The target is the KEOPS complex Pcc1-like subunit from Candidatus Woesearchaeota.

Target sequence: MIYSAKIRIYKNPSIIYKCFSSESKNLKTDRSSYTIKKSKDYVEFDIKANDSVALRATINSITKLLTVYEKIEGLKK

Starting nanobody, numbered sequentially along its chain: QLQLVESGGGLVQAGGSMRLSCAASRNVRLALMGWHRQAPGKQRELVAKIFFELPYYADSVKGRFTISRDNTKNTVYLQMNSLKVEDTAVYYCAADDYLRDADYWGQGTQVTVSS

Modelled complex:
């Protein structure tokens, strides 16, 4: 894999990890994938991709889904 | 490209229970799924949403309604308990597919709560 990116979220890491870890394979393609780990203070997506188009697509998918998560959390306030 | 079909509606006595189902024509586990309702002469209103296992409920249904999903059947459910006459409405299933930038609606199922 030629390209790598990391996304860290410093809020609600246990919840985000639980939601996204069970569905990480749904975003995997032949050209990109991600793994997810939870640390004490954050959750981290580790993205690997064969090319920049695949990298952008996977980053875009992850951030779109994080936006949905934020929308749900915003409604609870 | 995505069809949503509601079922399970009908007539029920106040205080009773009913479960609505929304069958999706494809996998929707990454979509924001939800239920809305529209009573006669009123605007359509949000009832509940679910993203992964994270639910949200309108204040009017909290504690009485439960949204859930079965990803193996591509189906979302609305369990409605302690039904009131004011819950009478057409209930619509909705899917917000942020990955495809598209939203979808079912045709609705009538729920009528009699006193």
């Amino acid at each position: 894999m030629i390209y790598s990116a990391k996304i860290r979220i410093y809020k609600n890491p246990s919840i985000i990890y639980k939601c996204f870890s069970s569905e990480s394979k749904n975003l995997k393609t032949d050209r990109s994938s991600y793994t997810i780990k939870k640390s004490k203070d954050y959750v981290e997506f580790d993205i690997k991709a064969n090319d920049s188009v695949a990298l952008r697509a996977t980053i875009n998918s992850i951030t779109k889904l994080l936006t949905v998560y934020e929308k749900i959390e915003g409604l609870k306030k | 490209q995505l069809q949503l079909v509601e079922s399970g509606g009908g007539l029920v006595q106040a205080g009773g229970s009913m479960r609505l189902s929304c069958a999706a024509s494809r996998n929707v586990r990454l979509a924001l799924m939800g239920w809305h309702r529209q009573a006669p002469g009123k605007q359509r209103e949000l009832v509940a949403k679910i993203f992964f296992e994270l639910p949200y409920y309108a204040d009017s249904v909290k504690g009485r309604f439960t949204i859930s999903r079965d990803n193996t059947k591509n189906t979302v459910y609305l369990q409605m308990n302690s039904l009131k006459v004011e819950d009478t409405a057409v209930y619509y299933c909705a899917a917000d597919d942020y990955l495809r930038d598209a939203d979808y609606w079912g045709q609705g199922t009538q729920v009528t709560v009699s006193s």

All structures and changes in binding described here were computed, not measured.

## Design 1: F51R

The swap F51R, in the binder's CDR2, was predicted to impair binding severely. The phenylalanine had rested against target residues L65, V68 and Y69, whereas the arginine variant could not be placed reliably on the target. Burying a charge in this hydrophobic helical patch was probably too costly.

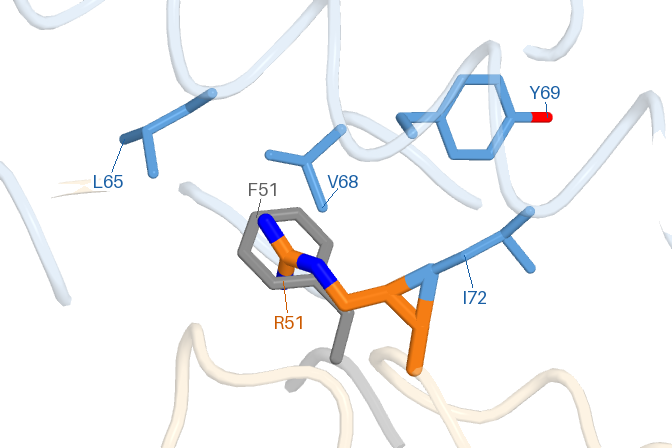
F51R with target residues L65, V68, Y69 and I72, showing the old side chain in gray, the new one in orange and the target's residues in blue. Here and below, any dashes link polar atoms that lie close in one sampled model; the text counts only contacts that most of the models share.

## Design 2: Y98R+L99Y

With Y98R+L99Y in CDR3, the modelled interaction got weaker. Y98 had touched target V68 and hydrogen-bonded to target K71; arginine kept the former contact but brought a positive charge close to that lysine. Y99 retained leucine's contacts with target S61 and L65 but not K64, which also lost its salt bridge to binder D101. Either swap could have been responsible.

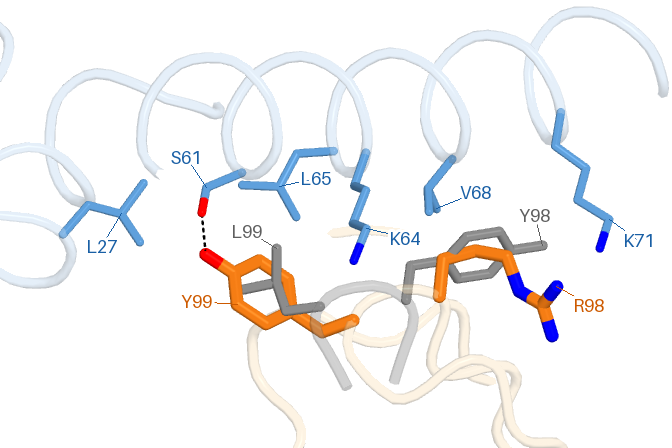
Y98R+L99Y with target residues L27, S61, K64, L65, V68 and K71.

## Design 3: A31P+D96E

A31P+D96E came out behind in the prediction. In CDR1, proline reached target L65 where alanine had made no lasting contact, but neighboring binder L30 lost its hold on target E23 and L65. The rigid proline may have reshaped the loop. Neither acid at CDR3 position 96 engaged the target steadily, leaving that swap's role unclear.

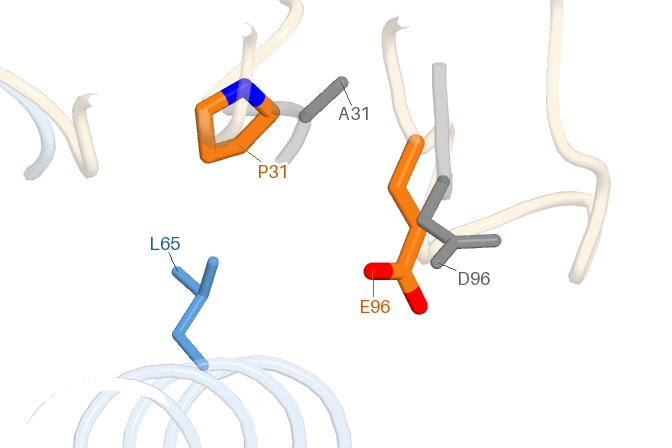
A31P+D96E with target residue L65.

## Design 4: R29G+F51R

The predicted effect of R29G+F51R was strongly negative, and no trustworthy complex emerged. Glycine removed a CDR1 side chain that had formed a salt bridge with target E23 and a hydrogen bond with N26. Because F51R was already very damaging alone, this design said little about the value of R29.

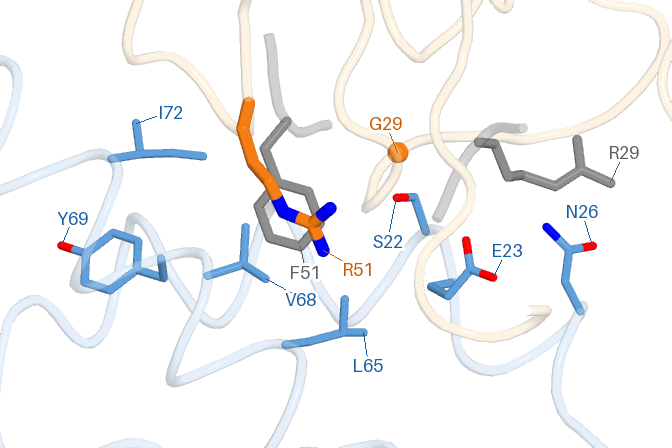
R29G+F51R with target residues S22, E23, N26, L65, V68, Y69 and I72.

## Design 5: E53Y+Y98P

E53Y+Y98P was predicted to improve binding and replaced the starting nanobody as the parent sequence. In CDR2, E53 had lacked a steady partner, while tyrosine lay against target K18 and C19. In CDR3, proline gave up tyrosine's hydrogen bond to target K71, kept V68 and added K64. Extra aromatic contact and a stiffer loop were both plausible benefits, but could not be separated.

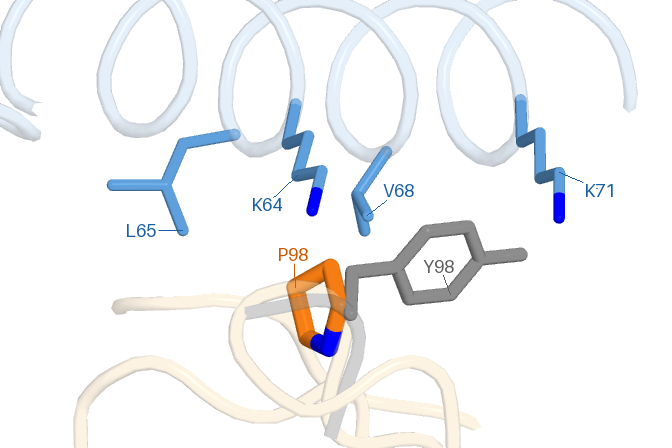
Y98P with target residues K64, L65, V68 and K71.

## Design 6: Y53E+L99I

Y53E+L99I was computed to be unfavorable. Restoring glutamate at 53 erased the contacts with target K18 and C19, while isoleucine at 99 still met target S61 and L65 but no longer K64. This fitted a useful role for Y53, although isoleucine's different branching may also have mattered.

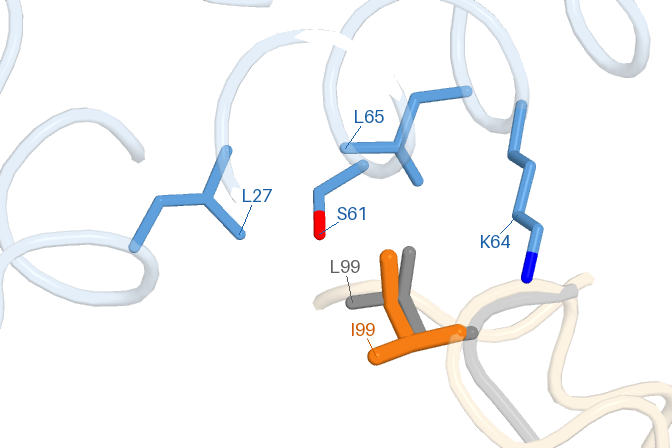
L99I with target residues L27, S61, K64 and L65.

## Design 7: F51Y

F51Y left the modelled interaction essentially unchanged, and the parent sequence kept its phenylalanine. Tyrosine preserved the contacts with target V68 and Y69 and traded nonpolar contact with L65 for a hydrogen bond to its backbone. That bond may only have repaid the cost of taking a hydroxyl group out of water.

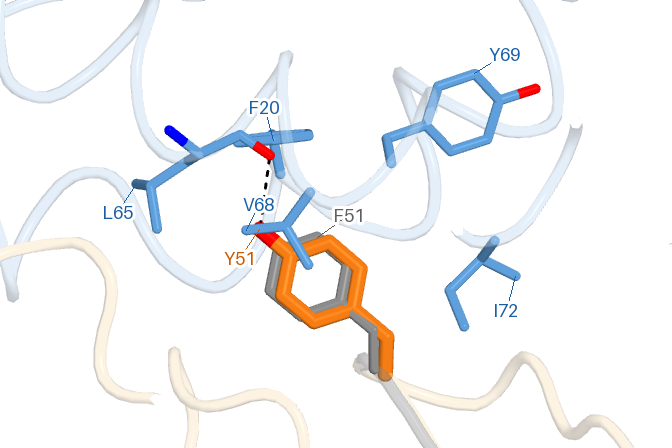
F51Y with target residues F20, L65, V68, Y69 and I72.

## Design 8: L99D

The modelled interaction got weaker with L99D. Leucine had nestled among target S61, K64 and L65, but aspartate only grazed K64, and the salt bridge from binder D101 to that lysine disappeared. New contacts elsewhere, with target I72 and L75, did not compensate. Even beside a positive charge, this position seemed to need nonpolar bulk more than an acid.

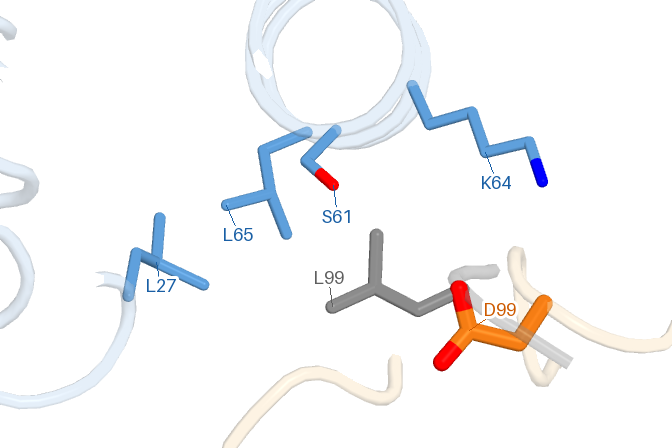
L99D with target residues L27, S61, K64 and L65.

## Design 9: F51Y+D96E

F51Y+D96E came out ahead in the prediction and became the parent sequence. Y51 again hydrogen-bonded to the backbone of target L65. By this stage binder D96 had acquired a salt bridge with target K71, and glutamate maintained it. Since F51Y alone had been neutral, the gain pointed to D96E or to the pairing, perhaps because the longer acid reached the lysine more comfortably. Elsewhere, binder L32 replaced Y56 against target I72, and binder K49 came close to target K71.

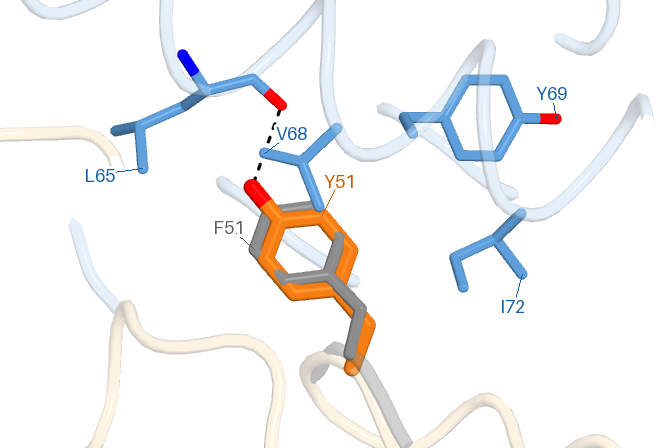
F51Y with target residues L65, V68, Y69 and I72.

## Design 10: Y53W

Y53W had a negative predicted effect. Tryptophan kept tyrosine's contact with target K18 but exchanged C19 for I15. Binder L30 also parted from target L27, and binder L32 from target I72, suggesting that the larger ring disturbed the fit beyond its own site.

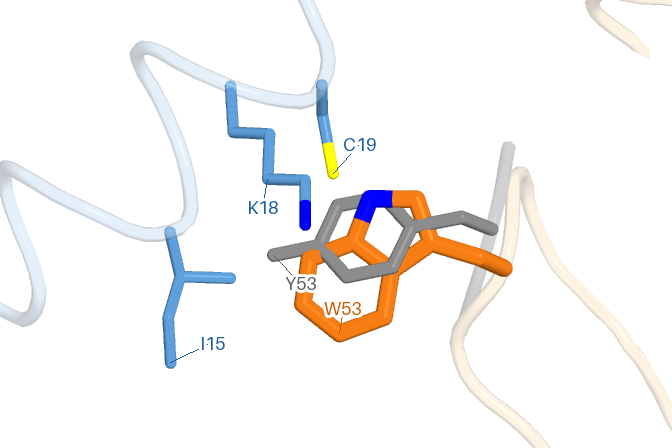
Y53W with target residues I15, K18 and C19.

## Design 11: Y51F+Y53T

Y51F+Y53T was predicted to impair binding. Phenylalanine stayed against target L65, V68 and Y69 without the backbone hydrogen bond, while the small threonine lost target K18 and only brushed C19. The two rings at 51 had performed alike earlier, making Y53T the likelier cause, though it was not tested alone.

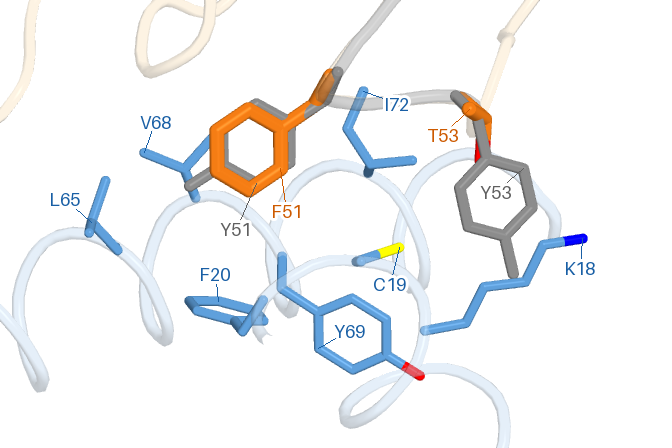
Y51F+Y53T with target residues K18, C19, F20, L65, V68, Y69 and I72.

## Design 12: L30Y+Y53N

The prediction put L30Y+Y53N behind the parent sequence. In CDR1, tyrosine kept leucine's contacts with target L27 and L65, traded E23 for K25, and hydrogen-bonded to the backbone of K25 and N26. Asparagine at 53, like threonine, lost target K18 and hardly reached C19, and binder F52 came away from target E23. New hydrogen bonds thus did not guarantee a gain when other contacts were lost.

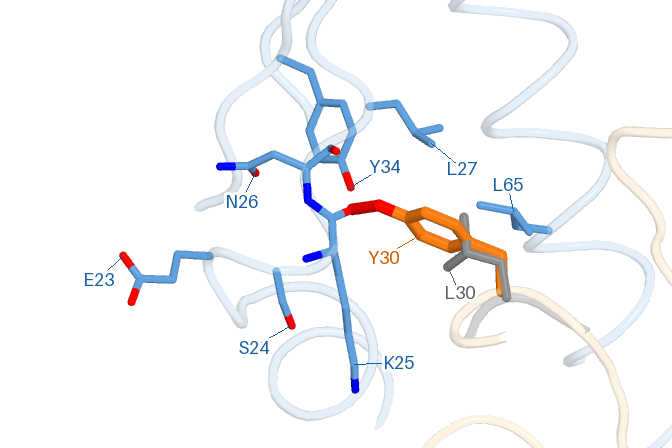
L30Y with target residues E23, S24, K25, N26, L27, Y34 and L65.

## Design 13: K49L

K49L, in CDR2, was computed to be favorable and was carried into the parent sequence. The binder's lysine had sat near the equally positive target K71. Leucine removed that charge while making only glancing contact with target I72 and L75, so the benefit probably came more from relieving repulsion than from burying new surface.

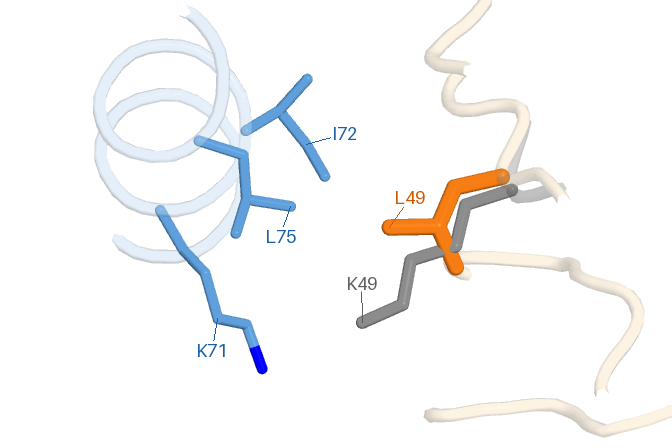
K49L with target residues K71, I72 and L75.

## Design 14: F52V+L54T

With F52V+L54T, the modelled interaction got much weaker. F52 had spanned target C19, F20 and E23, but valine reached only C19. L54 had covered target I15, C19 and Y69, whereas threonine met I72 instead. Shrinking both CDR2 side chains likely removed more hydrophobic contact than adjustments in CDR1 could replace.

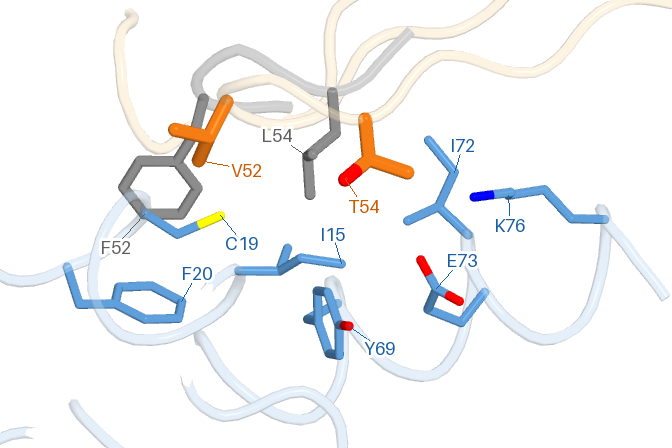
F52V+L54T with target residues I15, C19, F20, Y69, I72, E73 and K76.

## Design 15: F52H

For F52H, the predicted effect was negative. Histidine stayed against target C19 and E23 and added a hydrogen bond to the C19 backbone, but lost F20. Binder L32 also shifted from target I72 to K71. The smaller, more polar ring appeared to be a poor substitute for phenylalanine beside the target's aromatic side chain.

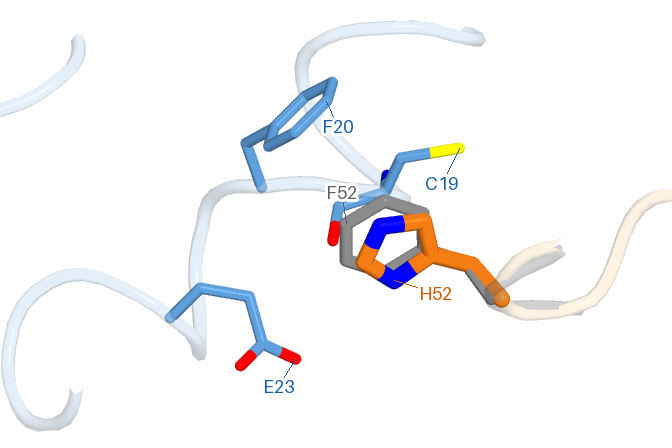
F52H with target residues C19, F20 and E23.

## Design 16: L30Q+P98F

L30Q+P98F came out far behind in the prediction. Glutamine touched target L65 in place of leucine's E23 and L27, and phenylalanine kept proline's contact with target V68 but not K64. Added polarity in CDR1 and a looser CDR3 may both have contributed, but the contacts did not fully explain so large a drop.

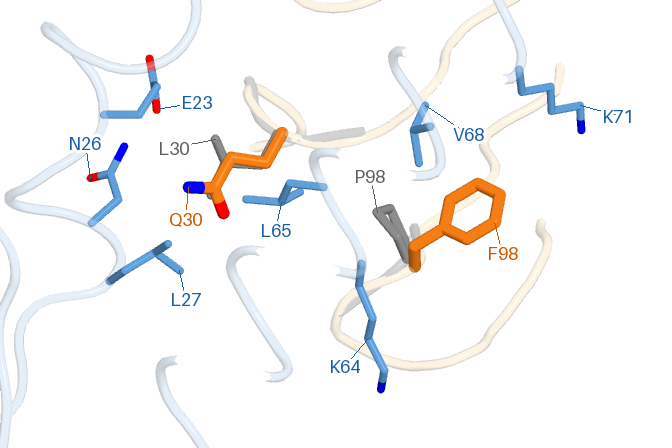
L30Q+P98F with target residues E23, N26, L27, K64, L65, V68 and K71.

## Design 17: F52L+D101Q

The pair F52L+D101Q was computed to be unfavorable. Leucine met target C19, F20 and E23, just as phenylalanine had. In CDR3, the neutral glutamine still touched target K64 but could not form aspartate's salt bridge. The lost charge pair was the more visible explanation, although leucine may also have filled its site less well.

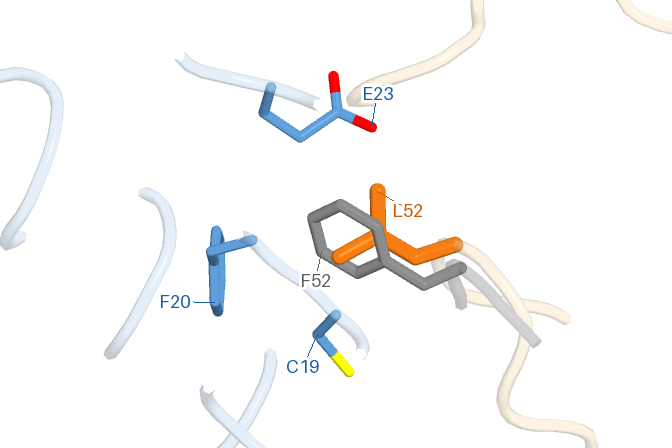
F52L with target residues C19, F20 and E23.

## Design 18: Y51N

Y51N was predicted to impair binding greatly. Tyrosine had pressed against target V68, Y69 and I72 while hydrogen-bonding to the L65 backbone. Asparagine lost that bond and only skimmed those side chains, presumably leaving the hydrophobic patch poorly covered.

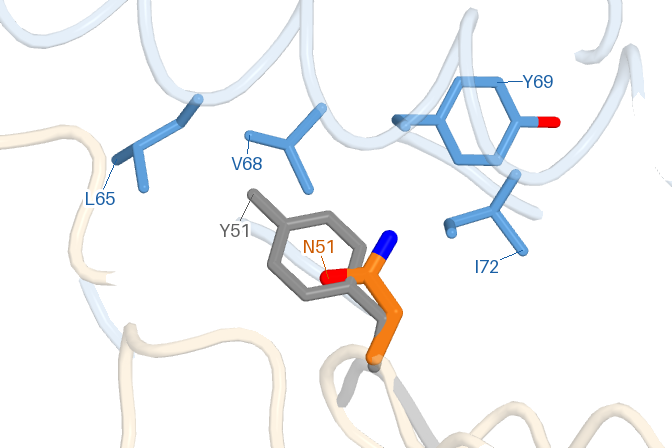
Y51N with target residues L65, V68, Y69 and I72.

## The resulting nanobody

Design 13 was the best overall, carrying K49L+F51Y+E53Y+D96E+Y98P. It came out far ahead of the starting nanobody in the prediction, and its interface was modelled with confidence.

Final sequence: QLQLVESGGGLVQAGGSMRLSCAASRNVRLALMGWHRQAPGKQRELVALIYFYLPYYADSVKGRFTISRDNTKNTVYLQMNSLKVEDTAVYYCAAEDPLRDADYWGQGTQVTVSS

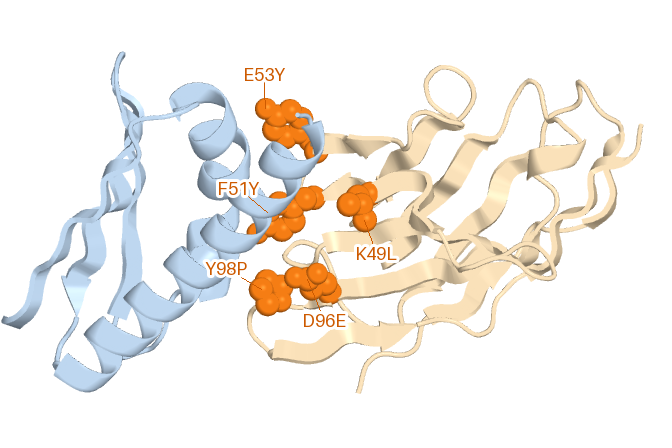
The whole final complex, with the target in pale blue, the binder in pale orange and the side chains that differ from the start as orange spheres.

## What this target wants

The predictions favored a hydrophobic, aromatic CDR2 laid across the target's helices. Binder position 51 needed a ring, tyrosine or phenylalanine, against target L65, V68 and Y69. Phenylalanine was preferred at 52, beside target C19, F20 and E23, and tyrosine at 53, against target K18 and C19. Leucines at binder positions 30, 54 and 99 and proline at 98 completed the favored surface, though of these only 99 was changed alone.

Around this core, the best model paired opposite charges: binder R29 with target E23, binder E96 with target K71, and binder D101 with target K64. An uncharged leucine was preferred to lysine at binder position 49.

The predictions argued against arginine or a small polar residue at binder position 51, shrinking 52 and 54 together, an acid at 99, and positive charge near target K71. At 53, tryptophan fell short of tyrosine, as did every design with a smaller polar residue. Overall, they favored well-fitted nonpolar contact and compatible charges over extra hydrogen bonds.